Tuning a nanobody against an MGS-like domain

The target is the MGS-like domain of the carbamoyl phosphate synthase large chain from Clostridium perfringens.

Target sequence: MYTGDKGKTILATIKKHDKKEFMELSKDLDKLGYNFIATTGTANELREAGIDAKEVRRIGEESPNIMDLIKNKEIDLVVNTPTKANDSKRDGFHIRRAAIERNIGVMTSLDTLKALVELQKEGAHNRELEVFNLI

Starting nanobody, numbered sequentially along the chain: QVQLVETGGGLVQAGGSLRLSCAASGNNFGSFRMGWFRQAPGKQRELVAAIRRFGKTVYADSVKGRFTISRDNTKGSVYLQMNSLKPEDTAVYYCAAAVGGLDEKAFKYWGRGTQVTVSS

Modelled complex:
Amino acid sequence: MYTGDKGKTILATIKKHDKKEFMELSKDLDKLGYNFIATTGTANELREAGIDAKEVRRIGEESPNIMDLIKNKEIDLVVNTPTKANDSKRDGFHIRRAAIERNIGVMTSLDTLKALVELQKEGAHNRELEVFNLI
Amino acid sequence: QVQLVETGGGLVQAGGSLRLSCAASGNNFGSFRMGWFRQAPGKQRELVAAIRRFGKTVYADSVKGRFTISRDNTKGSVYLQMNSLKPEDTAVYYCAAAVGGLDEKAFKYWGRGTQVTVSS
């Protein structure tokens, strides 16, 4: 669980079917201080929803791309919802492997991401109650 | 830990412009969300503008269209361009850094402030 001054940058590679739910979670994550890096389509959707996002190139495209960001300590959490399709399946595997090798957290399910959001909302709420109770 | 120092305040006539600067020292400037707050005598401190890591901004309604926040992550600086200034903009302006969301409670690091006075 994040507590303190560690970075809150999420690399998001979200399959099309999951994007609606992801966008709803991203609103809560933004309020918790998370920032997003995503490929063009997802980054545009985040920005249209009012969420801070930086665009990144896919694996296999010209540097800087996703692999460069993982190597350069720019990513604190990877959210990758796997797909059965083609190049996206292969790319997801490489992203997850590179992140794990560098001790970057990886979530492959929006249910896990939702649980993180709920726990961190409770932590923020408890800090407010703690201050109120001290008065 | 980060230290924040504001500059650029002063006296200006209504309709004029000022640019506030905030120099940050310390590691991880690029990870913080940055904001400008202001506090007029006898009033509560209020958020004027904030800017997220990758540039997404938010503004108080009273300053939209007149003020512009920006950041230079390479220099570790945050700026507030204030145009079309009004006497009601008179306040001490504070630079602040947040470790979470953009609620005032999330802003953990604060500068000493710089006075802006707008005469009619």
């Amino acid at each position: 669980m994040y507590t303190g001054d560690k970075g809150k940058t999420i690399l998001a590679t979200i399959k099309k079917h999951d994007k609606k739910e992801f966008m709803e979670l991203s609103k809560d994550l933004d309020k918790l201080g998370y920032n997003f890096i995503a490929t063009t389509g997802t980054a545009n959707e985040l920005r249209e929803a009012g969420i801070d996002a930086k665009e990144v190139r896919r694996i296999g495209e010209e540097s800087p791309n996703i692999m460069d960001l993982i190597k350069n300590k720019e990513i604190d959490l990877v959210v990758n919802t796997p797909t059965k399709a083609n190049d996206s399946k292969r790319d997801g595997f490489h992203i997850r492997r590179a992140a794990i090798e560098r001790n970057i957290g990886v979530m492959t399910s929006l249910d896990t991401l939702k649980a993180l959001v709920e726990l961190q909302k409770e932590g923020a709420h408890n800090r407010e109650l703690e201050v109120f109770n001290l008065i | 830990q980060v230290q924040l120092v504001e500059t650029g305040g002063g006296l200006v006539q209504a309709g004029g412009s000022l640019r506030l600067s905030c120099a940050a020292s310390g590691n991880n400037f690029g990870s913080f969300r940055m904001g400008w707050f202001r506090q007029a005598p006898g009033k509560q401190r209020e958020l004027v503008a904030a800017i997220r890591r990758f540039g997404k901004t938010v503004y108080a309604d009273s300053v939209k269209g007149r003020f512009t926040i920006s950041r230079d992550n390479t220099k570790g600086s945050v700026y507030l361009q204030m145009n079309s200034l009004k006497p009601e903009d008179t306040a001490v302006y504070y630079c602040a850094a947040a470790v979470g969301g953009l609620d005032e409670k999330a802003f953990k690091y604060w500068g000493r402030g710089t006075q802006v006075t707008v005469s009619s």

All structures and shifts in binding described here are computed predictions, unconfirmed by measurement.

1. Problem: What happens with R53L and F54L in the nanobody's CDR2? Solution: The pair is computed to be strongly unfavorable. In the starting design, R53 hydrogen-bonds to target T9, while F54 lies against target T9, N35, I37 and D52 through K54. The variant cannot be placed reliably, perhaps because leucine supplies neither a polar tip nor a broad ring.

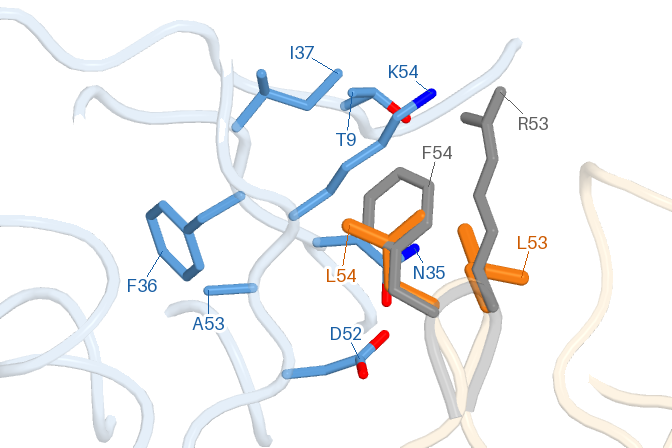
R53L and F54L overlaid on the earlier pose near target T9, N35 and I37, with old side chains gray, new ones orange and target residues blue. Only one of the repeated predictions is pictured each time, with dashes for its possible hydrogen bonds; the discussion ignores those that don't recur across predictions.

2. Problem: How do two CDR2 tyrosines, R53Y and G55Y, fare? Solution: They are computed to be unfavorable. The nanobody binds in a different modelled pose: Y53 leaves target T9 and N35 for P64, L69 and N72, and Y55 settles roughly where F54 sat. Both backbones trade hydrogen bonds with target D52 for bonds with E74, suggesting the original arrangement cannot accommodate the extra rings.

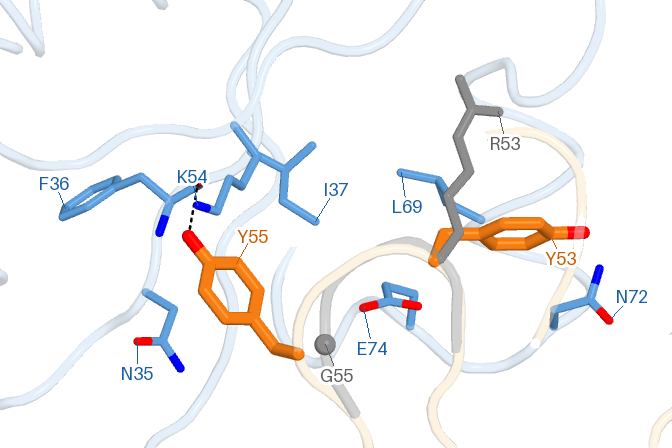
R53Y and G55Y near target I37, L69 and E74, with the old binder overlaid on the new pose.

3. Problem: What about F32Y in CDR1 with R52K in CDR2? Solution: This combination is computed to be favorable and becomes the current lead. K52 keeps arginine's salt bridge to target D30 and its contact with target D52. Neither ring at position 32 touches the target consistently, though binder V99 now meets target D5. These contacts do not clearly explain the gain.

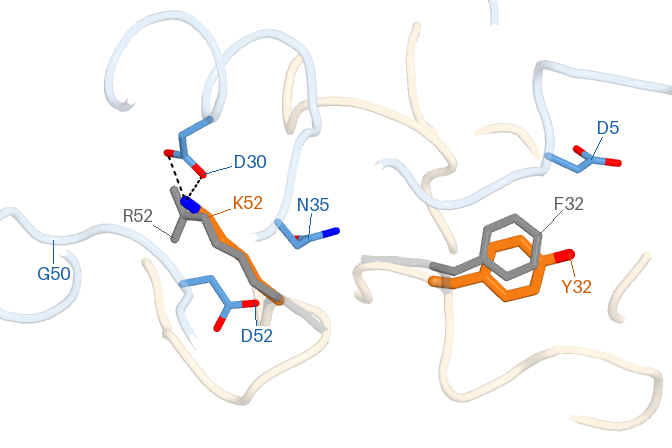
R52K and F32Y with target D5, D30 and D52.

4. Problem: Where do K56T in CDR2 and V99T in CDR3 take the design? Solution: The computed effect is favorable, and both changes carry forward. T56 gives up lysine's contact with target G50 but keeps the backbone hydrogen bond to target D52 and adds another bond to it. A short hydroxyl side chain plausibly suits that carboxylate. T99 only grazes target G4, D5 and K8, yet its contribution cannot be separated out.

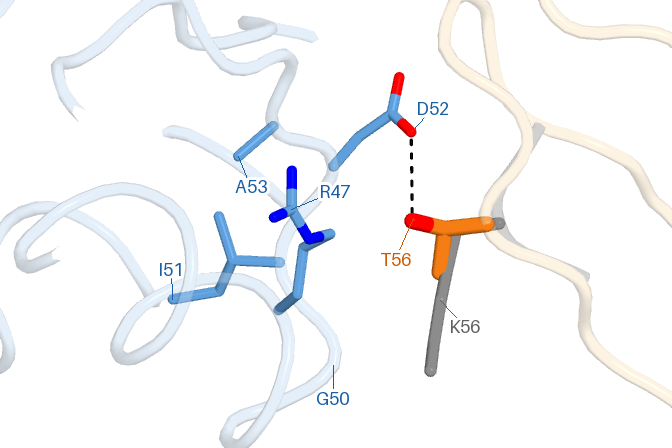
K56T beside target G50, I51 and D52.

5. Problem: What follows from K52Y and R53E in CDR2? Solution: Together they are computed to be strongly unfavorable. No dependable pose emerges. Tyrosine cannot reproduce K52's salt bridge to target D30, and glutamate puts a negative charge near target D52, so losing both positive charges is a likely cause.

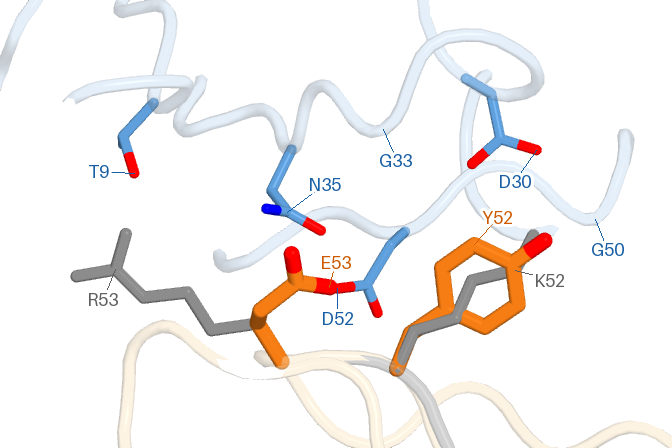
K52Y and R53E overlaid on the earlier pose, near target T9, D30 and D52.

6. Problem: How does the interface respond to R33K in CDR1 and F54Y in CDR2? Solution: These changes are computed to be very unfavorable. R33 forms a salt bridge with target D30 and hydrogen-bonds to N35 and the backbones of D30 and Y34. Lysine manages only a bond to target G33's backbone, probably because it lacks arginine's spread of donors. Y54 retains most of the ring contacts and bonds to target N35, but loses F36.

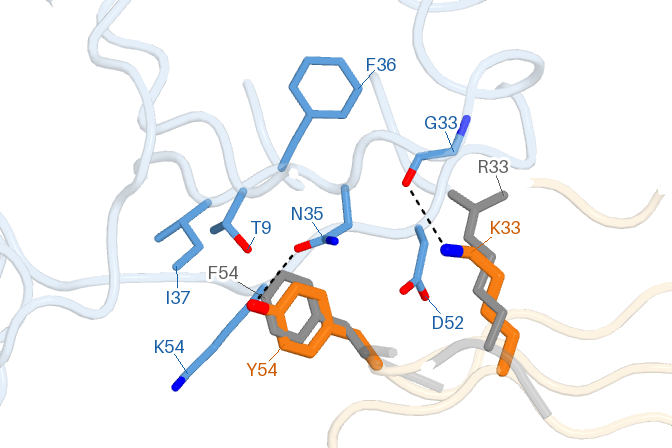
R33K and F54Y with target G33, N35 and I37.

7. Problem: What if K52R in CDR2 accompanies G100V in CDR3? Solution: The result is computed to be strongly unfavorable. R52 makes the same contacts as lysine, including the salt bridge to target D30. V100 presses against target L32, which glycine only brushed; the pose shifts, and binder F54 loses target F36. Crowding at position 100 is a possible, unisolated explanation.

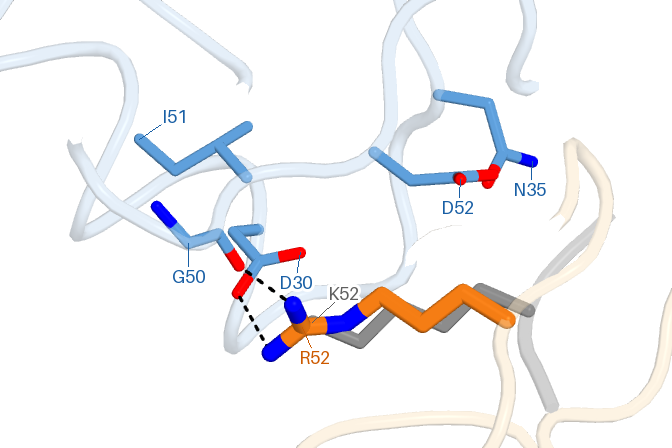
K52R near target D30, G50 and D52.

8. Problem: What do S31N in CDR1 and R53K in CDR2 do? Solution: This round is computed to be favorable, so both join the current lead. K53 preserves arginine's hydrogen bonds to target T9 and D52 and its contact with N35. N31 just reaches target G7, where serine had no lasting contact. Such small differences leave the improvement unexplained.

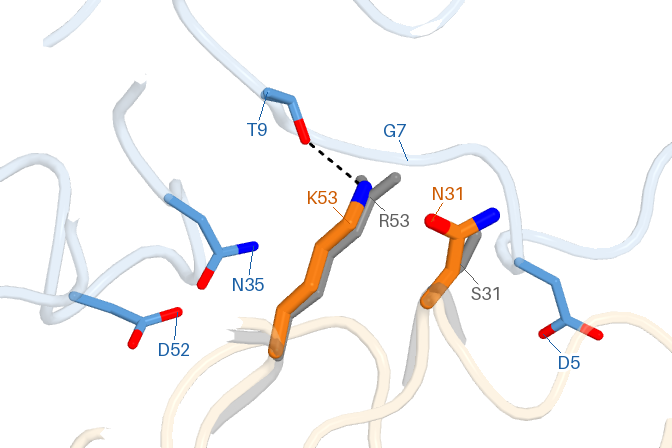
R53K and S31N with target G7, T9 and N35.

9. Problem: How do F54L and T56N behave in CDR2? Solution: They are computed to be highly unfavorable. L54 no longer reaches target T9, F36 or I37, and N56 rests against target G50 through D52 without threonine's hydrogen bonds. Binder R33 also loses its bond to target N35. Thinner packing and fewer polar links may both matter.

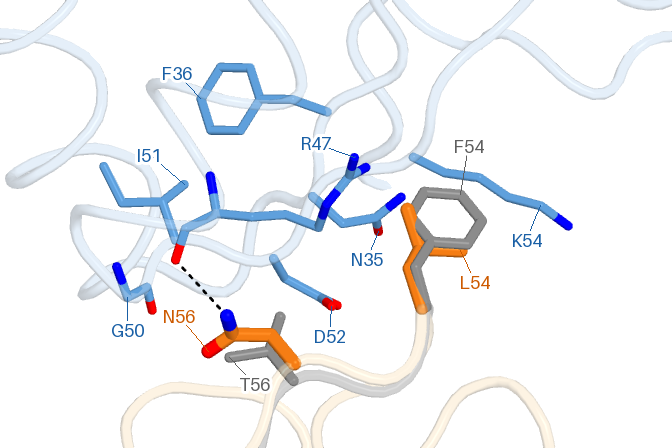
F54L and T56N near target N35, F36 and D52.

10. Problem: What comes of Y32I in CDR1 and K53E in CDR2? Solution: The computed outcome is strongly unfavorable. In the current lead, Y32 touches and hydrogen-bonds to target D5; isoleucine does neither. E53 keeps only the backbone bond to target D52, dropping T9 and N35, and may be repelled by that aspartate. A new backbone bond between binder G101 and target K31 apparently cannot compensate.

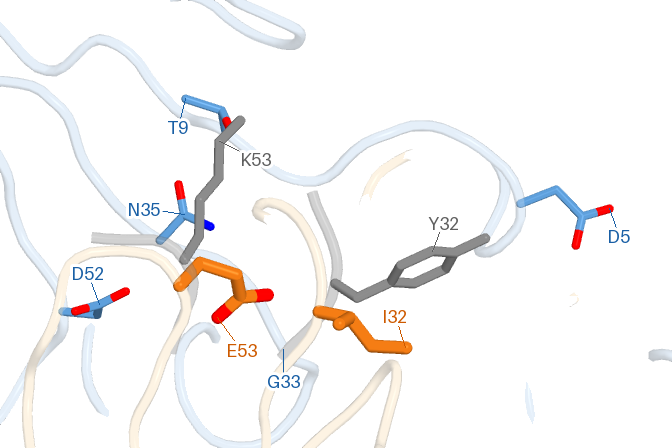
Y32I and K53E with target D5, T9 and D52.

11. Problem: What is the effect of Y32H in CDR1 plus K52P in CDR2? Solution: This pairing is computed to be very unfavorable. Its placement on the target is uncertain. Proline removes the charge that pairs with target D30 and may distort the loop, while histidine may fall short of target D5.

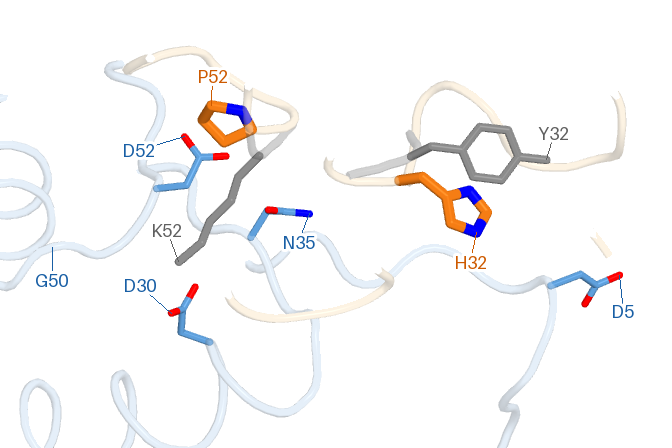
K52P and Y32H with target D5, D30 and D52.

12. Problem: How about T56N in CDR2 with G100M in CDR3? Solution: The two are computed to be strongly unfavorable. N56 keeps the backbone bond to target D52 but lacks threonine's additional one. M100, like glycine, only skims target K8, L32 and G33, so its bulk adds little. One missing bond hardly explains so large a drop.

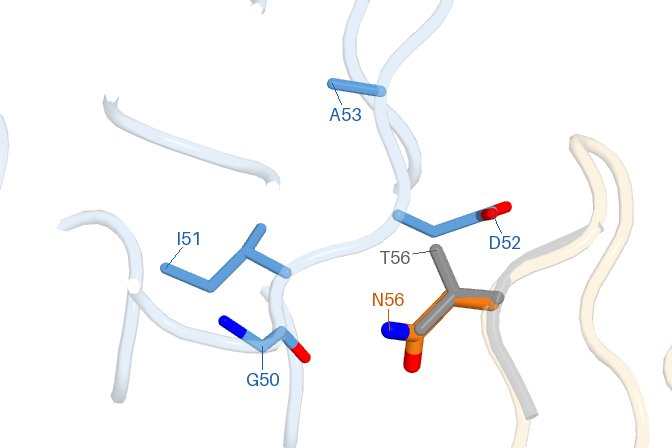
T56N beside target G50, I51 and D52.

13. Problem: What happens when R33N in CDR1 meets F54L in CDR2? Solution: The prediction is again strongly unfavorable. The model finds no convincing arrangement. Neutral, short asparagine probably cannot replace R33's network around target D30, and leucine has less surface to lay across target N35 through I37.

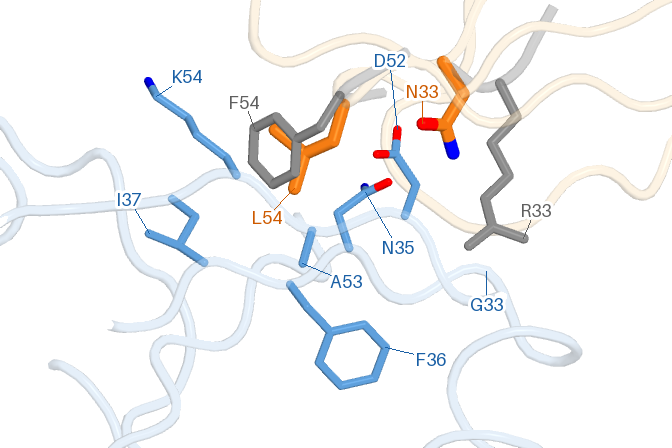
F54L and R33N with target G33, N35 and I37.

14. Problem: How does CDR2 take K52Y with F54L? Solution: These changes are computed to be highly unfavorable. Y52 still bonds to target G50's backbone but has no salt bridge to D30, and L54 touches only target N35 and D52. The pose shifts, costing binder R33 its bond to target N35 and binder G55 its bond to target D52. The disruption thus seems to spread beyond the changed residues.

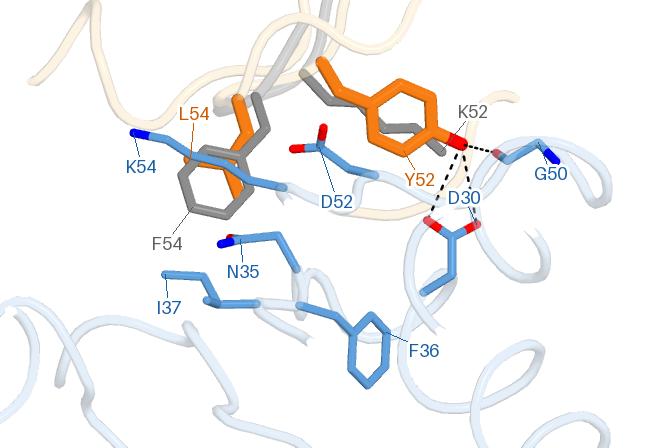
F54L and K52Y near target D30, N35 and D52.

15. Problem: What do G100R and Y109P do in CDR3? Solution: Their computed effect is strongly unfavorable. Where glycine made only light contact, R100 sits near target R127, which probably repels it. P109 loses tyrosine's packing and hydrogen bond with target D5.

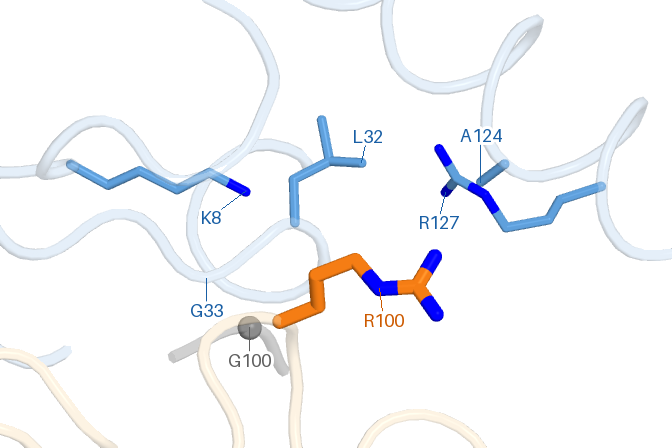
G100R near target L32, A124 and R127.

The best design comes from round 8 and carries S31N, F32Y, R52K, R53K, K56T and V99T. It is predicted to bind far better than the start, with a confidently modelled interface.

Final sequence: QVQLVETGGGLVQAGGSLRLSCAASGNNFGNYRMGWFRQAPGKQRELVAAIKKFGTTVYADSVKGRFTISRDNTKGSVYLQMNSLKPEDTAVYYCAAATGGLDEKAFKYWGRGTQVTVSS

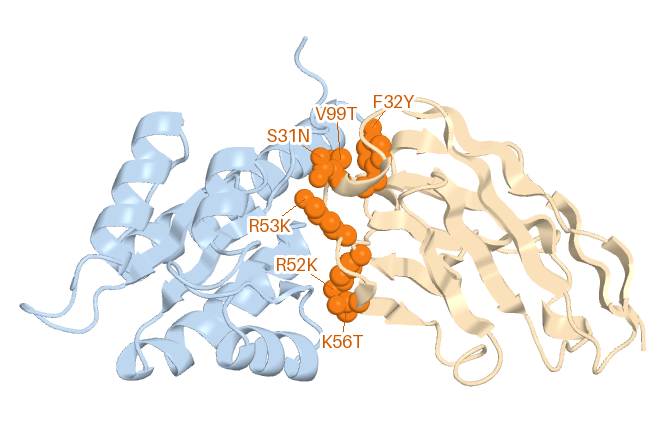
The final complex, with the target pale blue, the binder pale orange and side chains that differ from the start as orange spheres.

Because changes came in pairs, each position's preference is an inference. The predictions favor a binder with arginine at 33 and a positive residue at 52, both pairing with target D30. They favor lysine or arginine at 53 to reach target T9, phenylalanine at 54 to cover target N35 through I37, and threonine at 56 to bond to target D52, which also holds the backbone of binder residues 53 through 56. At the edges, tyrosines at 32 and 109 engage target D5, and binder K105 pairs with target E128.

The predictions argue against losing the positive charge at 33 or 52, placing an acid at 53, shrinking 54 to leucine, using asparagine at 56, or replacing the glycines at 55 and 100 with bulky residues.